The binder in this post covers a mostly helical patch on shikimate kinase from a Bacteroidia bacterium, where exposed hydrophobic side chains lie beside several acidic ones. It is a 79-residue minibinder that meets this surface with its second and third helices.

Target sequence: MRIYLIGYMGAGKSVLGRELALKMGFDFIDLDQMVELQKNQTISSIFETHGEATFREFEKEALLQTANLENTIISTGGGAPCFSDNINWMNENGLTVFLKVSLGKLFHRLTLSKKDRPLIKDKPDLDLMEFMIENLIQREEYYSKAKLVCEDDNLTSEMLFSIIQKETDYSK

Starting binder: DKEKFEAKLLIIIKEKYEEFIEKYDFDKLSWEILELFLIVFFQEIKKAKPPEEREKELEEYFEKVFKILEKYEEKKRKQ

The two are predicted to dock like this:
């Protein structure tokens, strides 16, 4: 079984994904880290030297390679479902799970990490809010195509495991 | 008085956008957008020494948020 975790930045995909993988006895892959390893560059360096379009090509390449994996949780970057027909491919090749977190919690997490993000680090909070909401509205249609939607700001790996077991008849 | 000013601002926001709110059947995301806007707006008031000196800037920001909500609601109605 392959499980793809999708959602906006700050949804907790990697933290929750690692915990879920441990509970299920699955492997865990962060797709962004997979791209970084394969290209021997950080995501930021790829954007600076090659641009976003090239990063999206590398991201698609890495995503397609996950079809060779079994019993794996794949955490994806916030943009990954939104490009190159990736959400439809993920739905054909695994179980997609949208970690739907409230806007307030996403915004709070983003304000704490914005200094590490060149495009937003200097934005006042009002401009950051506008950027986040505009981005999320454009992406929402892709996230909503997930097979499972988990809308809970306090979602735990235990709760997520129970939801997956129910929807897939998986037992450990 | 900060609390009294915030209450007046909520009334002004509601009245300014009341037609928009009545026109659309707000879903959970639309209400979350409005709620987040109010939270961030009051946080910016706390940063600005006298918020009335920033009234024009904040009003322009209200218009941006209204346009965002309109785009989302129109997209939703076409689905």
């Amino acid at each position: 079984m392959r499980i793809y975790l999708i959602g906006y930045m700050g949804a907790g995909k990697s933290v929750l994904g690692r915990e879920l993988a441990l509970k299920m006895g699955f492997d865990f892959i962060d797709l962004d880290q997979m791209v970084e390893l394969q290209k021997n560059q950080t995501i930021s360096s790829i954007f600076e030297t090659h641009g976003e379009a090239t990063f999206r090509e590398f991201e698609k390449e890495a995503l397609l390679q996950t079809a060779n994996l079994e019993n794996t949780i794949i955490s994806t970057g916030g943009g990954a479902p939104c490009f190159s027909d990736n959400i439809n491919w993920m739905n054909e090749n695994g179980l997609t799970v949208f970690l739907k977190v409230s806007l307030g919690k996403l915004f709070h997490r983003l304000t704490l990490s914005k200094k590490d993000r060149p495009l937003i680090k200097d934005k006042p909070d009002l401009d950051l809010m506008e950027f986040m909401i505009e981005n999320l509205i454009q992406r929402e249609e892709y996230y909503s195509k997930a097979k499972l939607v988990c809308e809970d700001d306090n979602l735990t790996s235990e709760m997520l495991f129970s939801i997956i077991q129910k929807e897939t008849d998986y037992s450990k | 008085d900060k609390e009294k000013f915030e209450a007046k601002l909520l009334i002004i926001i509601k009245e300014k956008y009341e037609e928009f709110i009545e026109k659309y059947d707000f879903d959970k995301l639309s209400w979350e957008i409005l709620e987040l806007f109010l939270i961030v707006f009051f946080q910016e008031i706390k940063k600005a020494k006298p918020p009335e000196e920033r009234e024009k800037e904040l009003e322009e920001y209200f218009e941006k948020v209204f346009k965002i909500l309109e785009k989302y609601e129109e997209k939703k109605r076409k689905q």

Every target residue named here is numbered above 100, so lower numbers belong to the binder. Helix 2 lies across the target's Leu103, Phe107, Met129 and Ile133, while helix 3 runs past Glu130, Ile137 and Glu141. All structures and binding outcomes are computed, and none has been measured. Each design modifies the template, the best sequence so far, and is compared with it.

The first design changes Phe41 to Met, Lys64 to Ser and Tyr72 to Glu. Phe41 grazes Leu126, Lys64 forms a salt bridge with Glu130, and Tyr72 rests on Ile137. The edits are predicted to weaken binding greatly, leaving no reliable pose. Removing a positive charge and adding a negative one probably suits this acidic surface poorly.

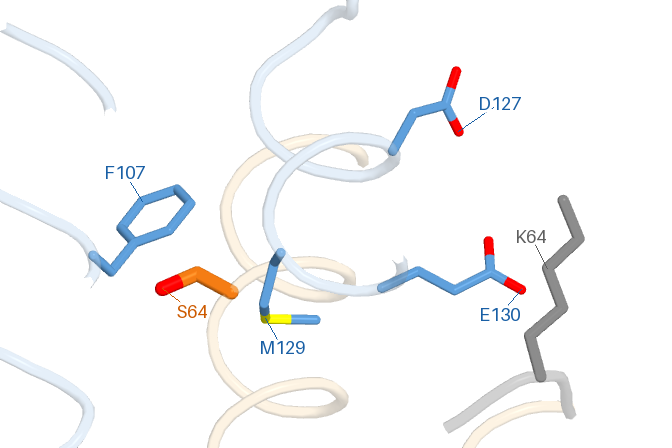
Lys64 to Ser, overlaid on the template's pose near Asp127 and Glu130, with the old side chain gray, the new one orange and target residues blue. In every panel, a dashed line is a polar contact in that particular model; only those that persist from model to model count as bonds in the text.

Next come Glu44 to Ser and Tyr61 to Arg. Both original residues touch Leu126, and Glu44 also sits near the like charge of Asp125. This design is expected to be a stronger binder and becomes the template. Arg61 keeps the Leu126 contact and adds salt bridges to Asp127 and Glu130, while Ser44 removes a likely repulsion. Either edit, or both, could be responsible.

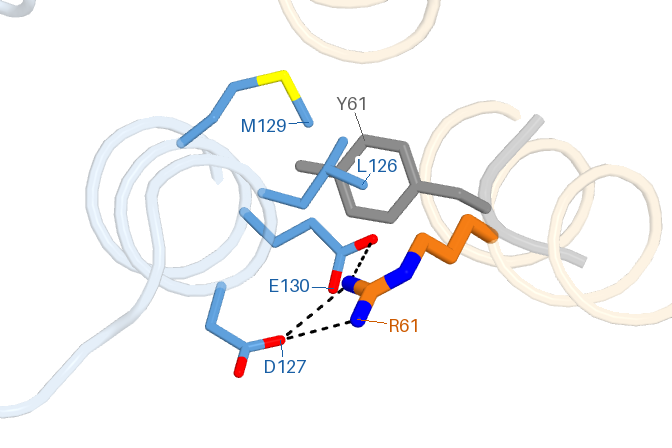
Tyr61 to Arg, with the target's Leu126, Asp127 and Glu130.

On helix 2, Ile33 to Leu is paired with Phe37 to Ile. Ile33 nestles among Leu103, Ile133 and Ile137, and Phe37 lies against Met129. The pair is predicted to weaken binding sharply. Leu33 keeps the same partners, but Ile37 trades Met129 for Ile133, and neighboring contacts rearrange. Side-chain shape seems to matter here, beyond simply being hydrophobic.

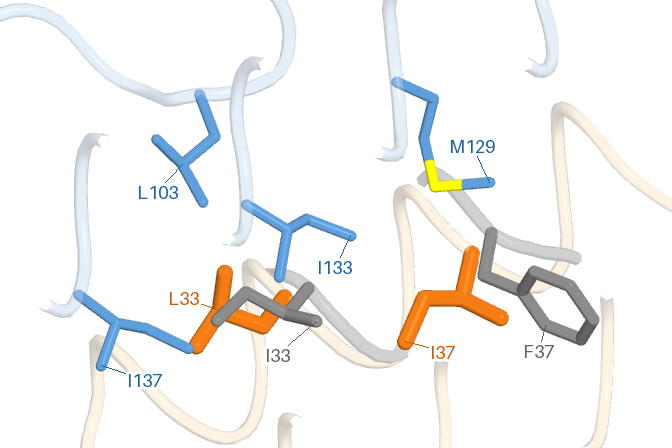
Ile33 to Leu and Phe37 to Ile, with Leu103, Met129, Ile133 and Ile137.

Helix 3 then receives Lys64 to Arg, Lys71 to Pro and Lys75 to Arg. Lys64 pairs with Glu130 and Lys75 with Glu141, while Lys71 has no steady partner. The result is expected to be a stronger binder, and all three edits are carried forward. Arg64 keeps the salt bridge and also lies against Glu130, which may help. The other edits offer no clear explanation: Arg75 loses its bridge and only brushes Ile137, and Pro71, a residue that usually disrupts helices, stays clear of the target.

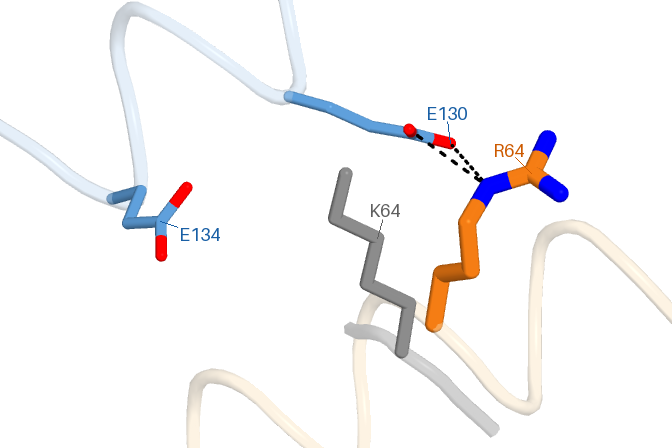
Lys64 to Arg, beside Glu130 and Glu134.

The following design combines Glu32 to Phe, Ile33 to Val and Arg61 to Ala. Glu32 and Ile33 both touch Leu103, Ile33 also meets Ile133, and Arg61 bridges Asp127 and Glu130. A far weaker binder is expected, with no trustworthy placement on the target. Alanine cannot form those bridges, and valine may underfill the hydrophobic site.

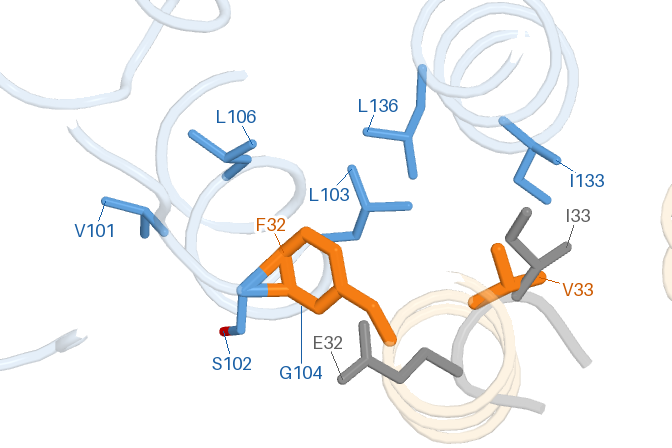
Glu32 to Phe and Ile33 to Val, near Leu103, Ile133 and Leu136.

Another takes Glu32 to Gln, Ile33 to Ala and Phe41 to Met, altering the contacts with Leu103, Ile133 and Leu126. These edits are predicted to weaken binding severely, and the complex cannot be modelled with confidence. The gap that alanine would leave between Leu103 and Ile133 is a plausible cause, though it is not tested alone.

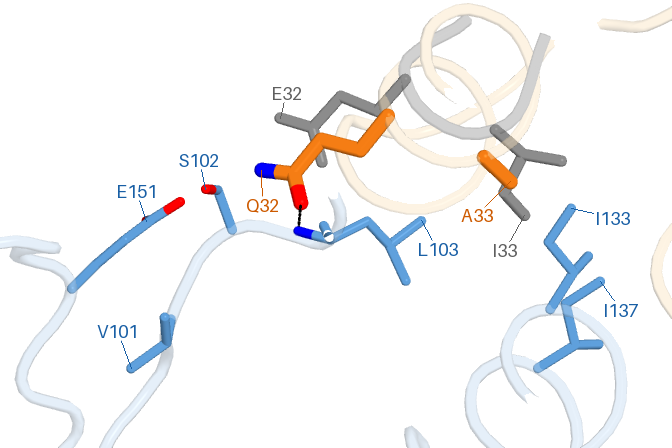
Ile33 to Ala and Glu32 to Gln, with Leu103, Ile133 and Ile137.

Leu29 to Val, Ile33 to Tyr and Phe37 to Ile follow. Leu29 touches Leu103 and Leu136, Ile33 touches Leu103 and Ile133, and Phe37 covers Met129. This design is expected to be a much weaker binder, and its pose is uncertain. Tyrosine may crowd its site just as the shorter side chains on either side withdraw from theirs.

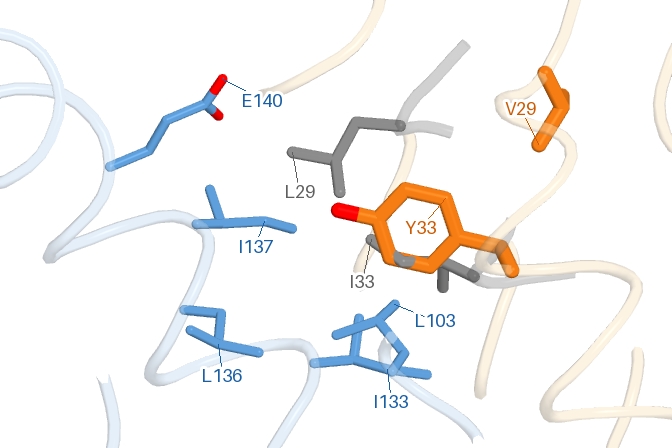
Ile33 to Tyr and Leu29 to Val, with Leu103, Ile133 and Leu136.

The next edits are Phe37 to Leu, Arg61 to Leu and Arg64 to His. They replace the ring on Met129 and both arginines that pair with Glu130. Together they are predicted to weaken binding drastically, and no convincing pose emerges. Leucine is uncharged and histidine mostly so, which probably leaves Asp127 and Glu130 without a countercharge.

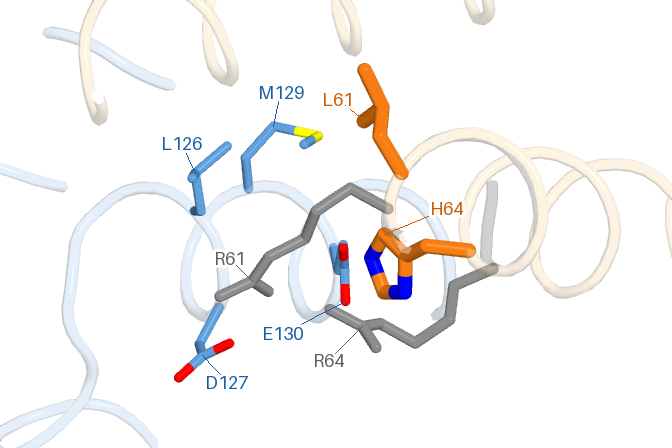
Arg61 to Leu and Arg64 to His, overlaid on the template's pose near Asp127 and Glu130.

Now Leu36 goes to Ile, Arg64 to Lys and Leu69 to Ile. Leu36 sits against Leu103, Phe107 and Met129, Arg64 pairs with Glu130, and Leu69 skims Ile137. The design is expected to be a weaker binder. All three replacements keep the same partners, so the contacts do not explain the loss. Isoleucine's lower preference for helices might contribute.

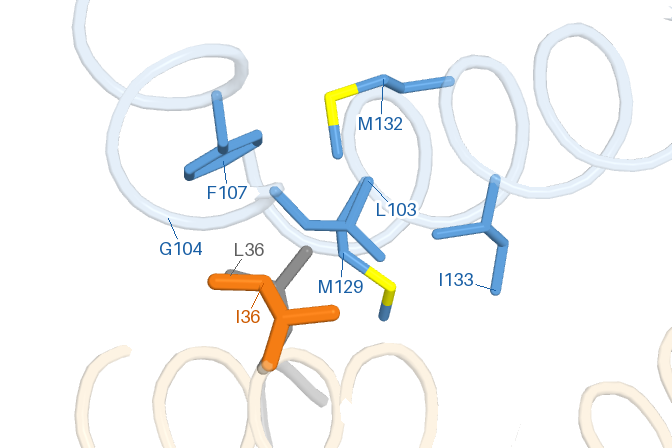
Leu36 to Ile, among Leu103, Phe107 and Met129.

Val40 to Ile comes with Arg61 to Tyr and Leu69 to Met. Val40 is surrounded by Phe107, Asp125, Leu126 and Met129, Arg61 holds Asp127 and Glu130, and Leu69 lightly touches Ile137. The combination is predicted to weaken binding considerably. Ile40 loses Asp125 and Leu126, and Met69 leaves the target. Tyr61 keeps only Leu126, and although Arg64 picks up Asp127, the lost charge probably matters.

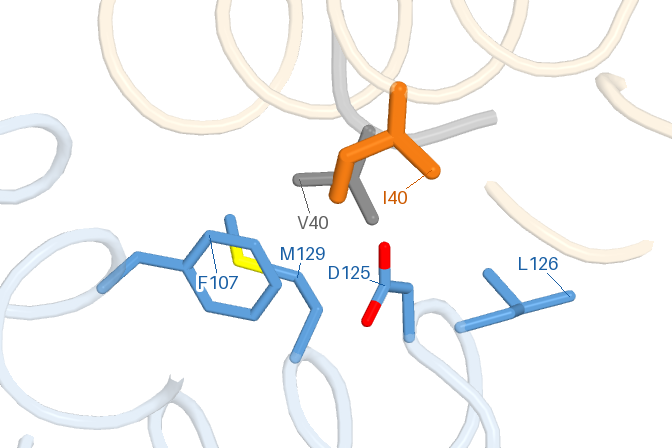
Val40 to Ile, with Phe107, Asp125, Leu126 and Met129.

One design pairs Asp27 to Asn with Ile33 to Ser. Asp27 is in a loop without steady target contact, whereas Ile33 lies against Leu103 and Ile133. It is expected to be a far weaker binder, with no dependable pose. Serine is the likelier cause, since a small polar side chain is a poor match for two hydrophobic partners.

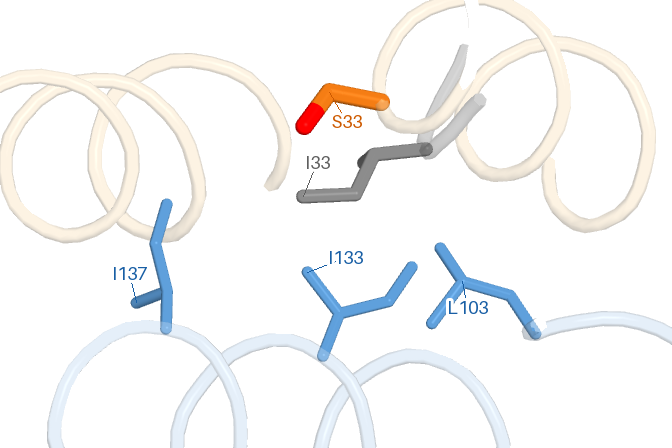
Ile33 to Ser, overlaid on the template's pose beside Leu103, Ile133 and Ile137.

Lys28 to Arg, Phe37 to Leu and Arg61 to Tyr are tried together. Lys28 forms a salt bridge with Glu151, Phe37 contacts Met129, and Arg61 reaches Leu126, Asp127 and Glu130. The set is predicted to weaken binding greatly, and the binder finds no clear position. Position 28 stays positive, so suspicion falls mainly on the lost ring at 37 and the lost charge at 61.

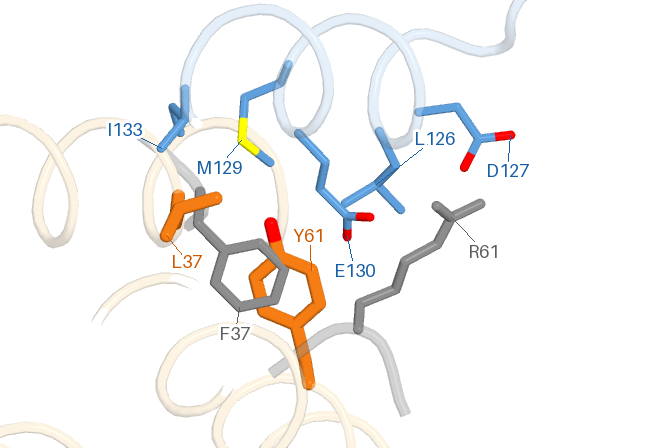
Arg61 to Tyr and Phe37 to Leu, with Asp127, Met129 and Glu130.

Then Leu36 to Phe is combined with Arg64 to His. Leu36 touches Leu103, Phe107 and Met129, and Arg64 bridges to Glu130. Predicted binding is essentially unchanged, and the template stays. Phe36 additionally reaches Gly104, Met132 and Ile133, but Leu29 and Glu32 lose Leu103. His64 replaces the salt bridge with a hydrogen bond. Gains and losses may cancel, though the site evidently has room for a ring.

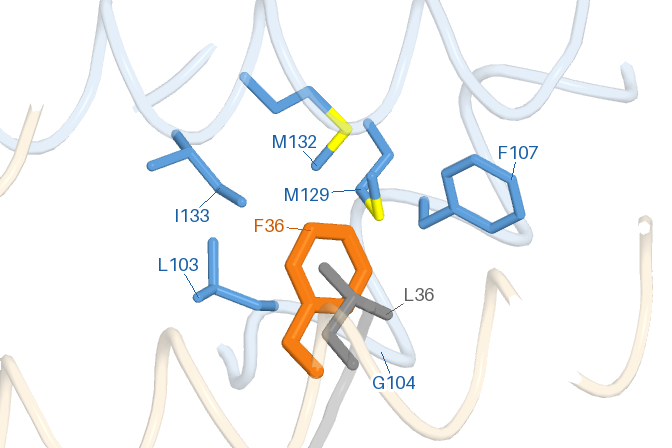
Leu36 to Phe, with Leu103, Gly104, Phe107, Met129, Met132 and Ile133.

The next design carries Glu32 to Phe, Ser44 to Thr and Tyr72 to Leu, at positions touching Leu103, Leu126 and Ile137 respectively. A much weaker binder is expected, and the model gives no reliable pose. Phenylalanine may be too bulky at 32, or leucine may cover Ile137 less well, but the edits cannot be separated.

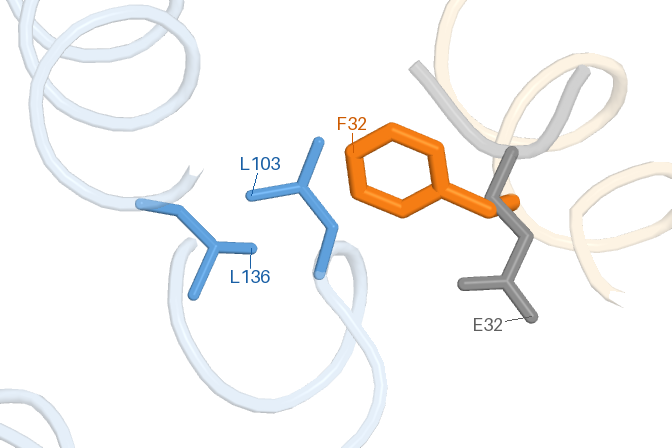
Glu32 to Phe, near Leu103 and Leu136.

Glu32 to Arg, Ile33 to Leu and Leu36 to Ala change three residues that all touch Leu103, with Ile33 also meeting Ile133 and Leu36 meeting Phe107 and Met129. This is predicted to weaken binding markedly. Arg32 gains a salt bridge to Glu151, but Lys28 loses its own. Leu33 adds Leu136, while Ala36 keeps only Leu103, suggesting that lost hydrophobic cover outweighs the additions.

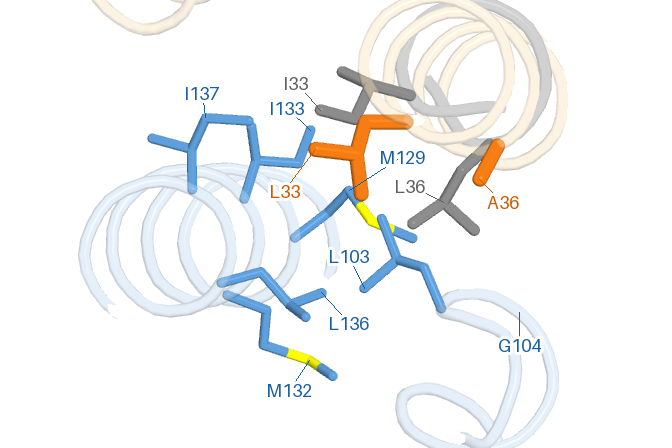
Leu36 to Ala and Ile33 to Leu, with Leu103, Met129, Ile133 and Leu136.

Phe41 to Val and Arg61 to Met alter two residues flanking Leu126, the arginine also pairing with Asp127 and Glu130. The design is expected to be a substantially weaker binder. Val41 no longer reaches the target, and Met61 keeps Leu126 without the salt bridges. Arg64 picks up Asp127, apparently too little to compensate.

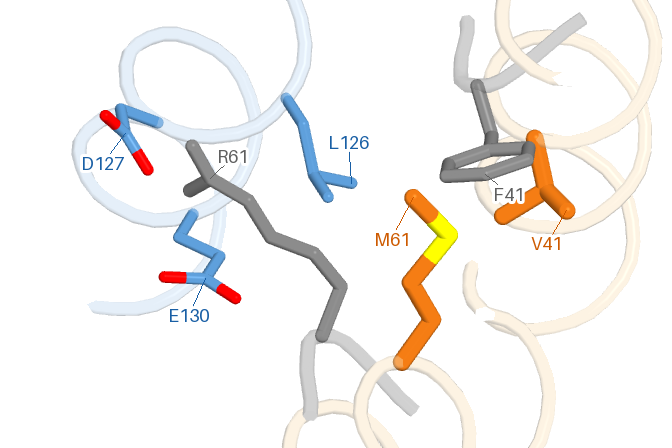
Arg61 to Met and Phe41 to Val, with Leu126, Asp127 and Glu130.

Glu32 to Gln is joined by Phe42 to Glu and Phe62 to Leu. Glu32 touches Leu103, and neither phenylalanine has a steady target contact. The edits are predicted to strengthen binding, making this the template. Gln32 stays on Leu103 while shedding a negative charge, which may suit the acidic target. Arg75 now bridges to Glu141 and hydrogen bonds to the Ile137 backbone, although Leu36 loses Leu103. The edits at 42 and 62 remain off the interface but could act through the binder's fold.

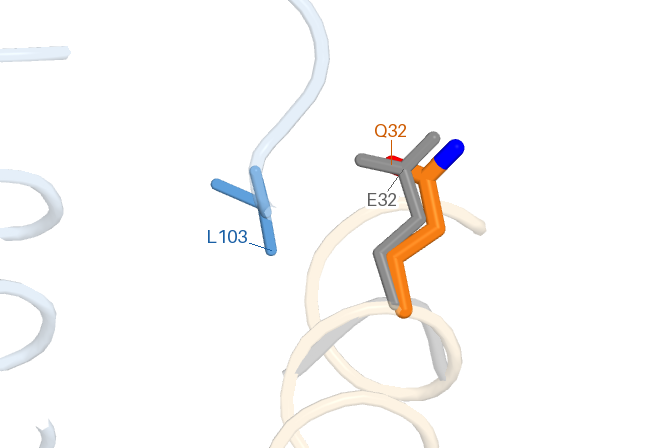
Glu32 to Gln, beside Leu103.

Ile33 to Ser is then paired with Gln43 to Lys. Ile33 still lies against Leu103 and Ile133, and Gln43 has no steady partner. A far weaker binder is expected. Ser33 loses touch with the target, Lys43 only grazes Phe107 and Asp125, and the binder shifts, pulling Leu29 off Leu103 and Phe37 off Met129. Ile33 probably helps hold the whole helix in register.

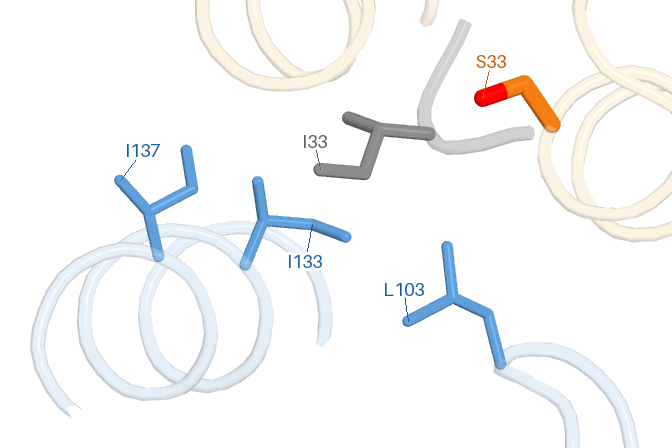
Ile33 to Ser, with Leu103, Ile133 and Ile137.

The best design overall carries Gln32, Glu42, Ser44, Arg61, Leu62, Arg64, Pro71 and Arg75. It has a confidently modelled interface and is expected to be a far stronger binder than the start.

Final binder: DKEKFEAKLLIIIKEKYEEFIEKYDFDKLSWQILELFLIVFEQSIKKAKPPEEREKELEERLERVFKILEPYEERKRKQ

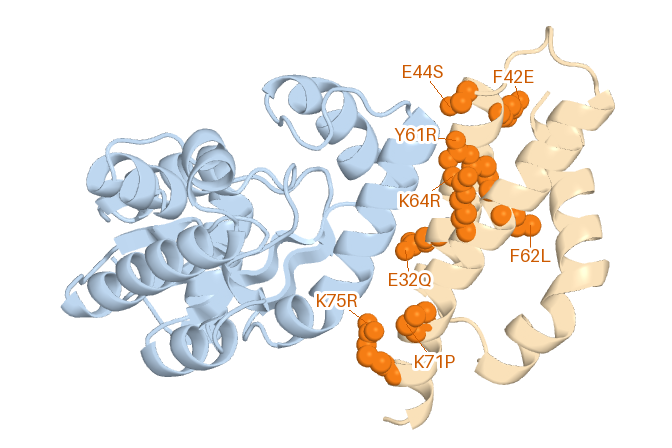
The final complex, with the target pale blue, the binder pale orange and side chains that differ from the start as orange spheres.

For this target, the predictions favor a closely fitted hydrophobic stripe on helix 2: Leu29 and Ile33 around Leu103, Leu36 and Val40 against Phe107 and Met129, and Phe37 and Phe41 by Leu126. Every design that replaces Ile33 or Phe37 is predicted to bind much more weakly, although other edits always come along. Position 36 appears to accept leucine or phenylalanine. On helix 3, Ile68 and Tyr72 cover Ile137.

Around that stripe, the predictions favor positive charge facing the target's acids, especially Arg61, supported by Arg64, at Asp127 and Glu130, with Arg75 near Glu141. Neutral polar residues at 32 and 44 fit the same pattern. They argue against removing the charge at 61, shrinking the central hydrophobic side chains, or assuming that one hydrophobic shape can stand in for another.